# Fitting a nanobody to a charged, helical surface

The site on this DUF2489 domain-containing protein from Paraburkholderia saeva poses a problem of mixed chemistry. Acidic and basic side chains sit among hydrophobic ones, mostly on helices and partly on loops. A binder has to cover the nonpolar patches without burying charges that have no partner.

Target sequence: MSEEIAVPEGIKNKALWRKHCRKIHARAKDLVEGRLGIIEAARVICLLAIWTRVENEPVFQVFGAIDRETCYLPVGAVRAHWTPEALTREDVVIHASEIRWRNQAIAAAATLVEQYKWAGR

Starting nanobody (VHH): EVQLVESGGGLVQTGDSLRLSCAASGSISEFSLMAWFRQAPGKQRELVARVDINGSTDYADFAKVRFTISRDTAKQTVYLQMSSLRPEDTAVYYCAVRLEVDPYWGQGTQVTVSS

Backbone model:
Amino acid sequence: MSEEIAVPEGIKNKALWRKHCRKIHARAKDLVEGRLGIIEAARVICLLAIWTRVENEPVFQVFGAIDRETCYLPVGAVRAHWTPEALTREDVVIHASEIRWRNQAIAAAATLVEQYKWAGR
Amino acid sequence: EVQLVESGGGLVQTGDSLRLSCAASGSISEFSLMAWFRQAPGKQRELVARVDINGSTDYADFAKVRFTISRDTAKQTVYLQMSSLRPEDTAVYYCAVRLEVDPYWGQGTQVTVSS
């Protein structure tokens, strides 16, 4: 059973911080369970890590590395603004990145599901 | 919706400096990331530099010494200061930002470095 972590120094809005921790747990679970793609998960988990002051922990650095490599690839809703020809080219890079990172991303997300289980209650 | 306008590109000589600007025309309070990419003819688009919401920067290896990314969050503008330019820096340079997790791209500005 995971325990709630201490609120980081400098956090002014503790309720918002807890909301972001709940989102870390939820997005990590979505990735593990296949509802969220690896690149999208890396984007949202990196942002949440910055907001909760945990971006330098090893488990979050996995998502940081993925996001650094893939940060502007057209995944998710923004694909509707891309031409089919451009998407065909970018999907090659997207697929290759997802294959390369899958095992590490799933392992990191599983760790986060356990670490942040306290926030999901 | 975010619209981005790049400026500052052009034709320069080897060894010259050039400053690119990217202004966001939409009114937003903060971007989660701002970045520059470049694409030379026949090559894949590649990251040059990025800066996150906390001001932390990350550079491609080719850019670490010669290029500096900065931003003015009050103006919602990101800059790329390029120095010691070389012919291999010839490319279209694209500004990109993220609003939360959604990326937006500018249309690019051409930088051409002649020998």
């Amino acid at each position: 059973m995971s325990e709630e972590i201490a609120v980081p120094e400098g956090i002014k809005n503790k309720a918002l911080w807890r909301k972001h921790c709940r989102k870390i747990h939820a997005r990590a679970k979505d990735l593990v369970e296949g509802r969220l793609g690896i690149i999208e998960a890396a984007r949202v988990i990196c942002l949440l890590a910055i907001w909760t002051r945990v971006e330098n922990e090893p488990v979050f650095q996995v998502f940081g590395a993925i996001d650094r490599e893939t940060c502007y690839l057209p995944v998710g809703a923004v694909r509707a603004h891309w031409t089919p020809e451009a998407l065909t080219r970018e999907d090659v890079v997207i697929h290759a990145s997802e294959i390369r990172w899958r095992n590490q991303a799933i392992a990191a997300a599983a760790t986060l599901v356990e670490q942040y289980k306290w926030a999901g209650r | 919706e975010v619209q981005l306008v790049e400026s500052g590109g052009g034709l320069v000589q080897t060894g010259d400096s050039l400053r690119l600007s990217c202004a966001a025309s939409g009114s937003i309070s903060e971007f989660s990331l701002m970045a520059w990419f470049r694409q030379a003819p026949g090559k894949q688009r590649e990251l040059v530099a990025r800066v996150d919401i906390n001001g932390s920067t990350d550079y491609a290896d080719f850019a670490k010494v010669r290029f500096t990314i900065s931003r003015d969050t009050a103006k919602q503008t990101v800059y790329l200061q390029m120095s010691s330019l070389r012919p291999e820096d010839t490319a279209v340079y694209y500004c990109a930002v993220r609003l939360e997790v959604d990326p937006y791209w500018g249309q690019g500005t051409q930088v051409t470095v002649s020998s």

Residues are numbered sequentially along each chain, not by an antibody scheme. All structures and binding changes here are computed predictions, and none is measured.

At the start, the binder's R50 and R98 form salt bridges with target D67, and its D58 forms one with target R68. CDR1 touches target L47 and C71, CDR3 reaches target R43, V44 and V78, and framework residues F37 and W105 rest against target Y72. Each trial mutates the reference, meaning the best design so far, and is compared with it.

## CDR3 and the charged centre

Trial 1. With D102K introduced, the predicted affinity for the target falls. In the reference, this CDR3 aspartate lies against target V78. Lysine reverses the charge and lengthens the side chain, which may suit that hydrophobic neighbour poorly, but the variant cannot be placed reliably enough to tell.

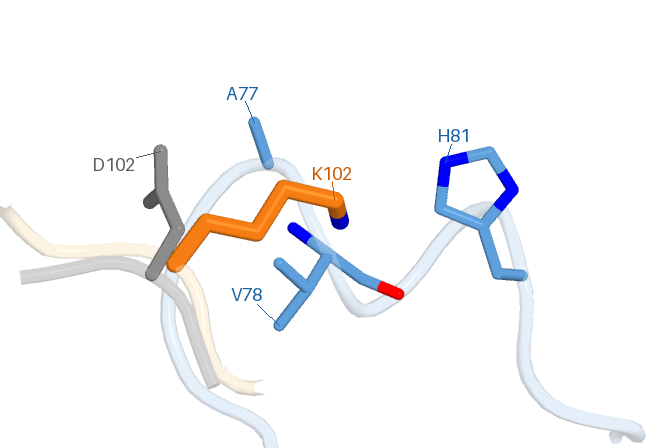
D102K laid onto the reference pose near target A77, V78 and H81, with the old side chain gray, the new one orange and target residues blue. Only one of the repeated predictions is pictured each time, with dashes for its possible hydrogen bonds; only those that persist from model to model count as bonds in the text.

Trial 2. Against the reference, R50Y likely loses on predicted binding. The CDR2 arginine pairs with target D67 and lies along target R68. The variant's position on the target is uncertain, but tyrosine cannot form a salt bridge, which is a plausible cause of the loss.

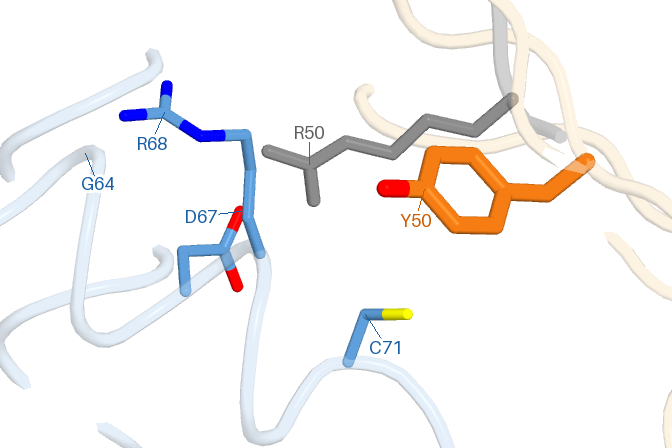
R50Y with target G64, D67, R68 and C71.

Trial 3. E100I appears inconsequential for modelled binding. Glutamate and isoleucine both only graze target L47, so this CDR3 position seems too peripheral for a hydrophobic side chain to pay off. The reference keeps E100.

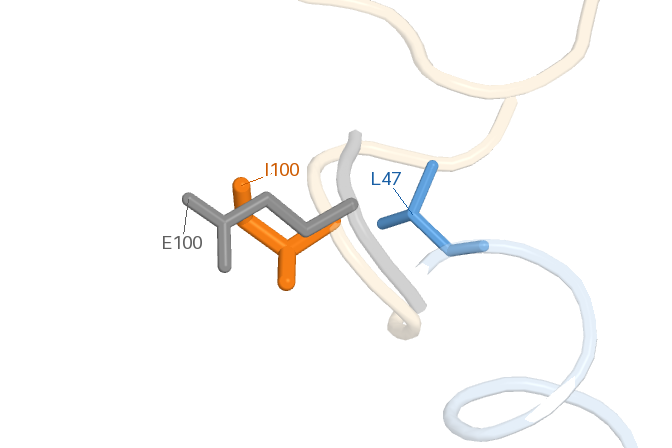
E100I beside target L47.

Trial 4. All told, the V101P/D102N variant is predicted to bind more weakly. In the reference, V101 sits against target R43 and V44, and D102 against target V78. No dependable arrangement emerges for the variant. Proline restricts the backbone and removes its NH, which could disturb CDR3, though the two mutations cannot be judged separately.

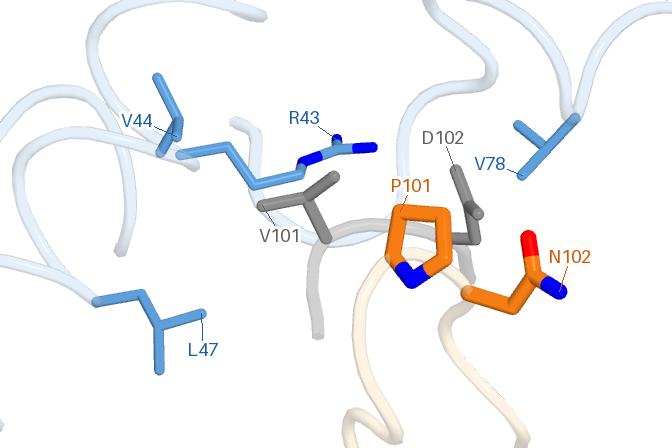
V101P/D102N with target R43, V44, L47 and V78.

## The loops around target L47, I50 and V78

Trial 5. The computed outcome of S32N/L33M/D52L/D102N is a large improvement, and this variant becomes the reference. The partners change little: in CDR1, N32 still meets target L47 and M33 still meets target C71, while N102 stays against target V78. In CDR2, D52 had brushed target I50, and L52 makes no lasting contact.

Removing two acidic side chains near hydrophobic surface may lower the cost of shedding water, and flexible methionine may fit C71 better. No single mutation can take the credit. D102N also appears in trial 4, so it is at least compatible with a gain in different company.

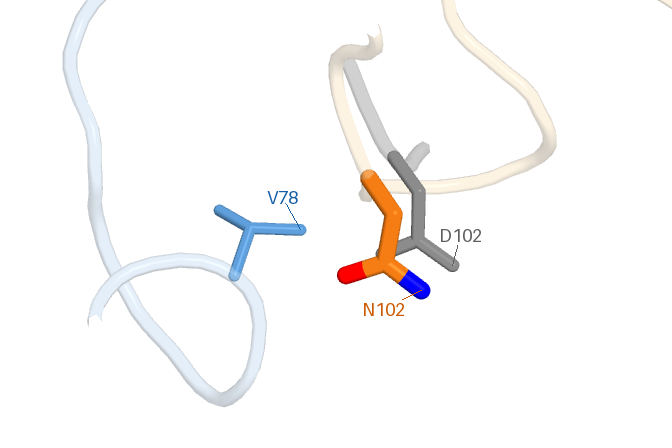
D102N beside target V78.

Trial 6. With I53H/N102P introduced, predicted affinity drops sharply. The reference has I53, in CDR2, against target I50 and N102 against target V78. Histidine puts a polar ring in place of an aliphatic contact, and proline stiffens CDR3. Either could be responsible, and the modelled complex is too uncertain to distinguish them.

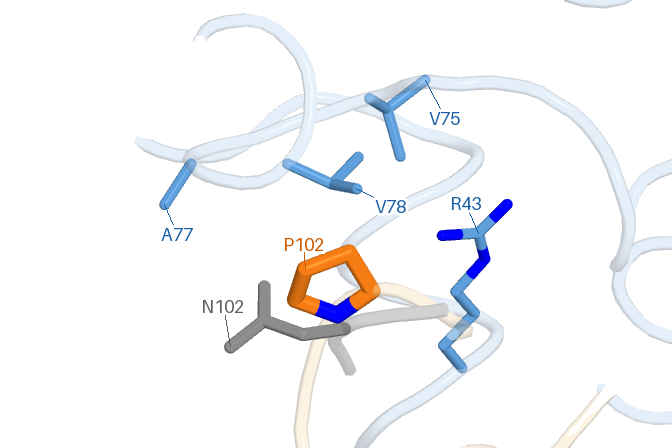
N102P with target R43, V75, A77 and V78.

Trial 7. Against the reference, I53F/V101A likely loses heavily on predicted binding. Besides the contact of I53 with target I50, this affects V101, which touches target R43 and V44 and now hydrogen-bonds to R43 through its backbone. The variant has no well-defined placement. Both new residues are nonpolar, so shape may be the issue: phenylalanine could crowd its site, and alanine offers less surface than valine.

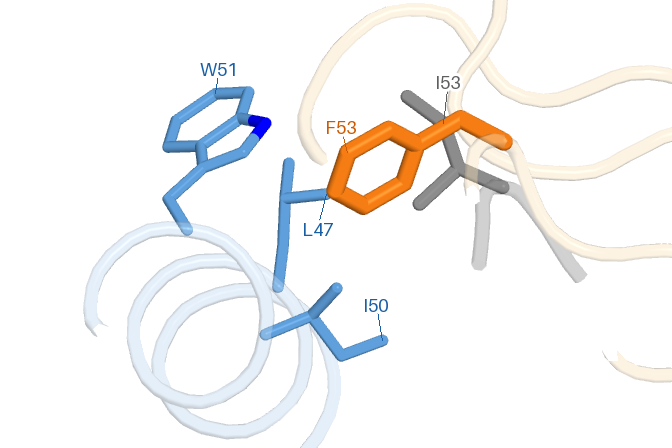
I53F with target L47, I50 and W51.

Trial 8. F31I appears beneficial to modelled binding and is carried forward. Neither residue at this CDR1 position stays in touch with the target, so the contacts do not explain the gain. An indirect effect on loop shape is possible.

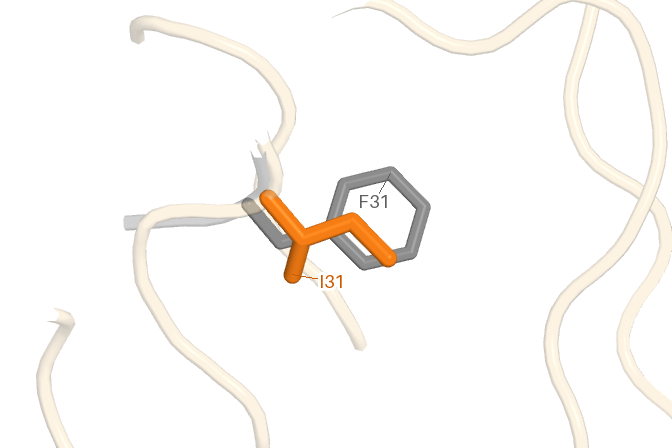
F31I, with no target residue close enough to be drawn.

## CDR2 and its surroundings

Trial 9. All told, the R50Y variant of this newer reference is predicted to bind far more weakly. Tyrosine keeps neither the salt bridge to target D67 nor the contact with target R68. The damage spreads: binder I53 leaves target I50, binder N54 loses a hydrogen bond to target E55, and binder D58 leaves R68. This suggests that R50 helps seat the whole CDR2 region.

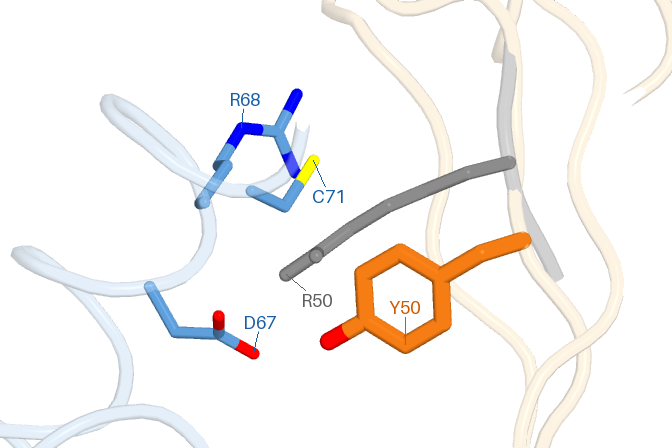
R50Y with target D67, R68 and C71.

Trial 10. For computed engagement of the target, S56R amounts to no real change. The CDR2 serine has no persistent partner, and arginine only skims target E55 and N56. An opposite charge nearby seems to be worth little without a settled salt bridge. The reference keeps S56.

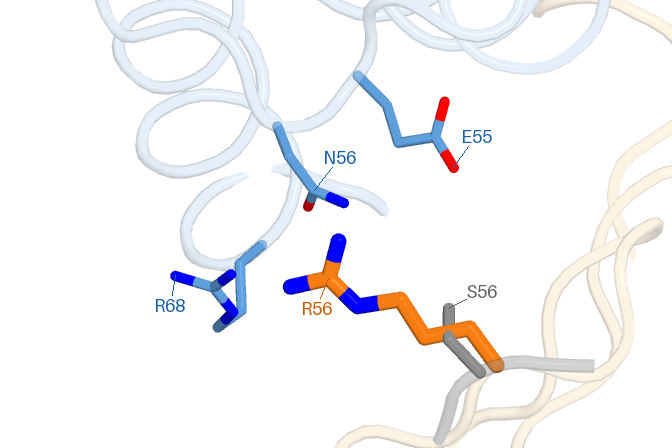
S56R with target E55, N56 and R68.

Trial 11. With R50Y/E100L/V101L/P103E introduced, predicted affinity falls steeply, and the complex cannot be modelled with confidence. R50Y is costly even alone and could account for the result. Meanwhile, V101L enlarges the residue against target R43 and V44, P103E puts a charge where proline met target V78, and E100L alters a position with no stable contact. Their separate effects are unknown.

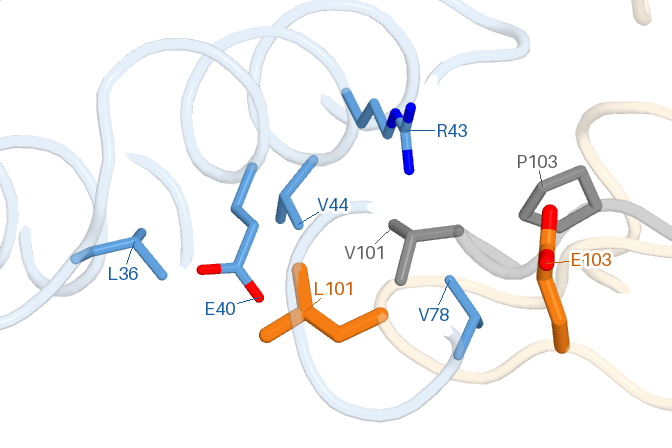
V101L and P103E with target L36, E40, R43, V44 and V78.

Trial 12. Against the reference, I28T likely ties on predicted binding. This CDR1 position holds no contact with the target as either isoleucine or threonine, which fits its indifference to the added polarity. I28 stays.

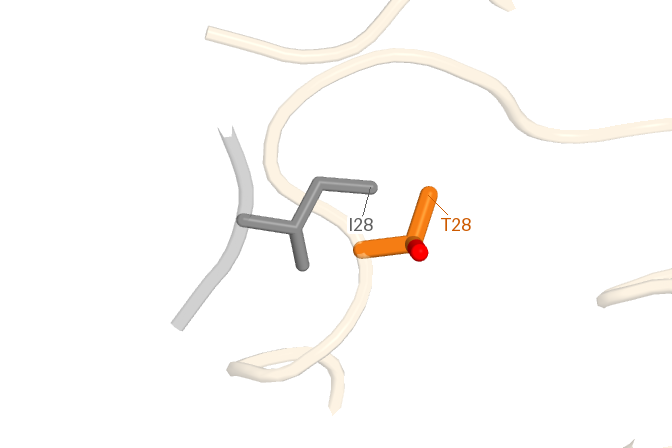
I28T, with no target residue close enough to be drawn.

Trial 13. R50K/I53Y/N54A/R98L appears highly detrimental to modelled binding. Both arginines that pair with target D67 are replaced, including R98 in CDR3, which also lies against target R43 despite their like charges. I53 and N54, which touch target I50, change too, and alanine cannot reproduce the N54 side chain's hydrogen bonding near target E55. With so much altered and no trustworthy placement, the loss cannot be pinned on one residue.

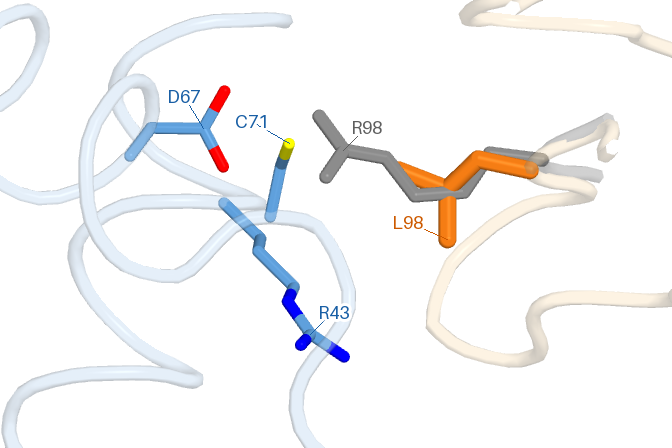
R98L laid onto the reference pose, with target R43, D67 and C71.

Trial 14. All told, the N54H variant is expected to bind more weakly. Histidine keeps the contact with target I50 but drops the hydrogen bond to target E55. The lost bond is a likely contributor, and the bulkier ring may also fit less well.

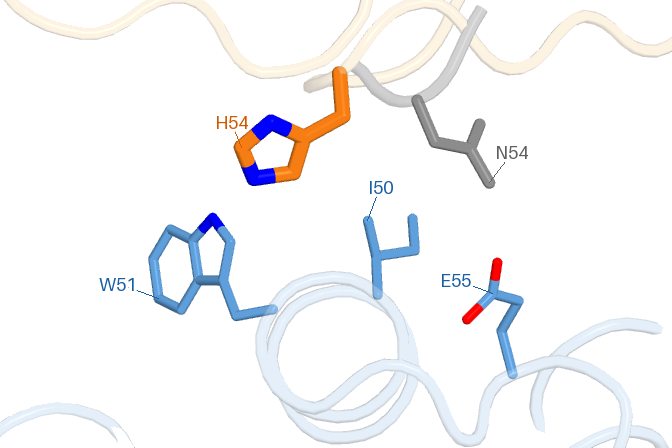
N54H with target I50, W51 and E55.

Trial 15. The computed outcome of R50K/N54Y is a large loss. Lysine keeps the positive charge but makes only glancing contact with target D67 and none with target R68. Y54 lies against target W51, giving up target I50 and E55. Binder F37 gains target C71, while M33 loses it and I53 loses target I50. Arginine's reach and broad guanidinium group may matter beyond its charge, although N54Y could also drive the rearrangement.

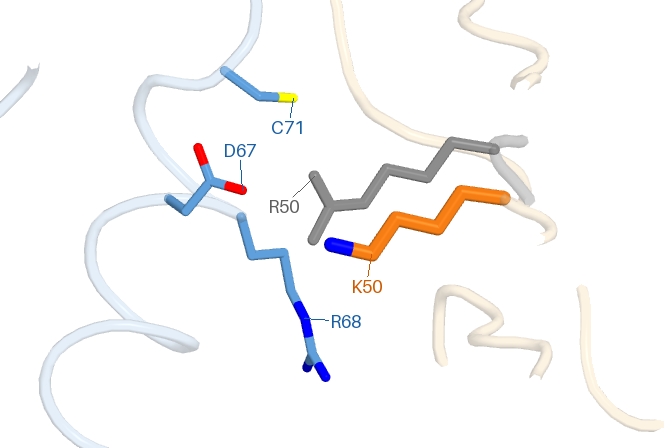
R50K with target D67, R68 and C71.

Trial 16. With E30I/R50D introduced, predicted affinity declines. In CDR1, a faint contact between E30 and target W51 disappears. D50 has no steady partner, as might be expected of a short acid replacing the partner of target D67. Binder N32 comes away from target L47, and both N54 and L52, which by now touches target I50, come away from that residue. New contacts from binder P103 to target R43 and from W105 to the backbone of target Y72 apparently do not compensate.

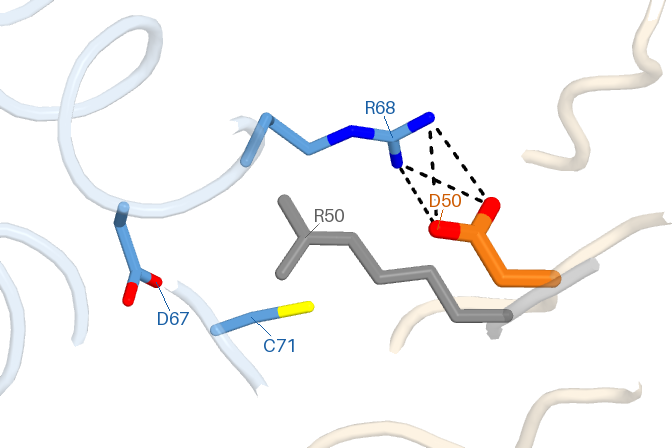
R50D with target D67, R68 and C71.

## The CDR1 and CDR3 edges

Trial 17. Against the reference, E30D/P103V likely wins by a wide margin on predicted binding, and both mutations are kept. The mutated residues themselves touch little. D30 gives up the faint contact with target W51, and V103 trades proline's firm contact with target V78 for light ones with target R43, C71 and V78.

Their neighbours change more. Binder N102 now hydrogen-bonds to the backbone of target A77 and V78, and V101 gains target E40 while leaving V44. Binder N54 loses its bond to target E55, so that bond is dispensable here. Removing proline may let CDR3 settle into a better shape, though P103V is not tested alone.

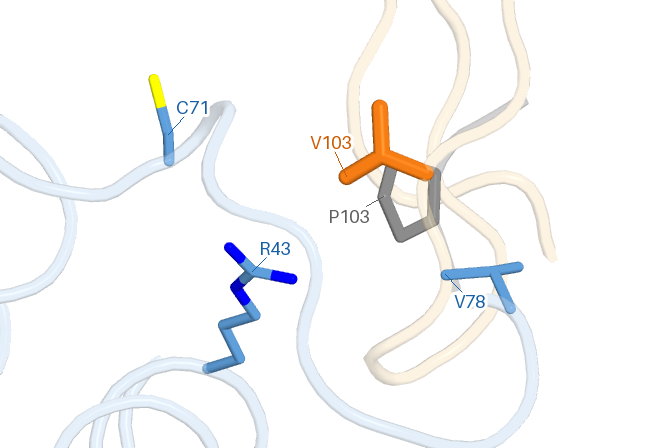
P103V with target R43, C71 and V78.

Trial 18. N32A/M33I/N54E/N102P appears strongly detrimental to modelled binding. A32 still meets target L47 and E54 still meets target I50, but I33 shifts from target C71 to L47. P102 cannot donate hydrogen bonds, loses those to the backbone of target A77 and V78, and only brushes target R43, V75 and V78. Binder R50 and D58 also slip off target R68, and I53 off target I50. A new salt bridge between binder E100 and target K23 does not rescue the variant. The lost backbone bonds are a plausible cause, with the other mutations possibly contributing.

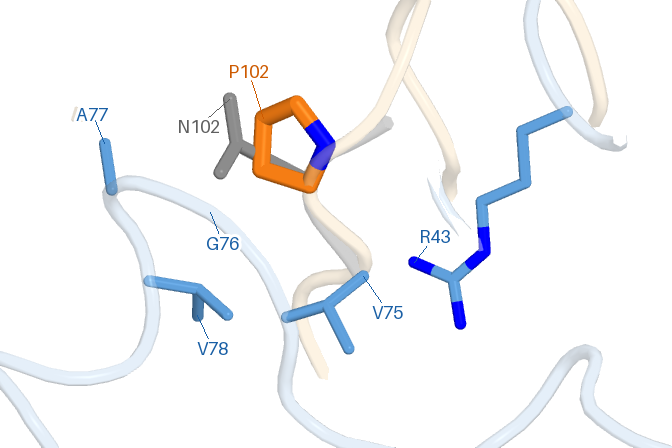
N102P with target R43, V75, G76, A77 and V78.

## The interface as a whole

The best design is the trial 17 variant, which carries E30D/F31I/S32N/L33M/D52L/D102N/P103V. It has a confidently modelled interface and is predicted to bind far better than the start.

Final sequence: EVQLVESGGGLVQTGDSLRLSCAASGSISDINMMAWFRQAPGKQRELVARVLINGSTDYADFAKVRFTISRDTAKQTVYLQMSSLRPEDTAVYYCAVRLEVNVYWGQGTQVTVSS

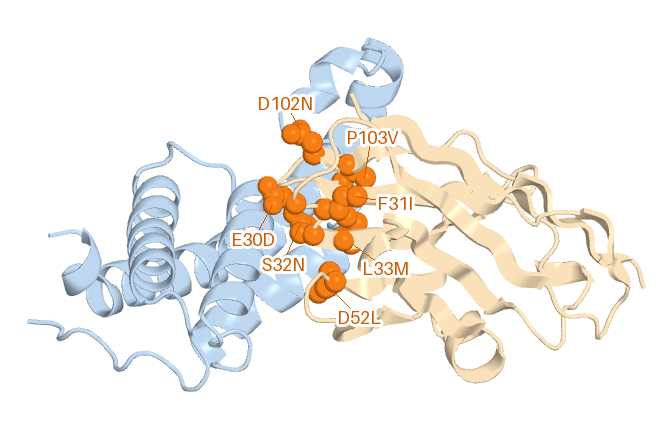
The final complex, with the target pale blue, the binder pale orange and side chains that differ from the start as orange spheres.

The predictions favor a charged centre with closely fitted surroundings. The clearest preference is for arginine at binder position 50, pairing with target D67 and lying against target R68 and C71. Every variant that replaces it fares worse. R98 also pairs with D67, though its contribution is never isolated.

Around that centre, the favored design places N32 against target L47, M33 against target C71, aliphatic I53 and compact, polar N54 against target I50, and D58 against target R68. Framework aromatics F37 and W105 cover target Y72. In CDR3, V101 meets target E40 and R43, a neutral hydrogen-bond donor at 102 reaches the backbone of target A77 and V78, and Y104 rests on V78, with valine in place of proline at 103.

The predictions argue against losing R50, against lysine at 102 and against histidine at 54. Proline at 101 or 102 and aromatic rings at 53 are also suspect, although they appear only alongside other mutations. The single changes tried at positions 28, 56 and 100 offer nothing, but the gain at 31 suggests that a residue need not touch the target to matter.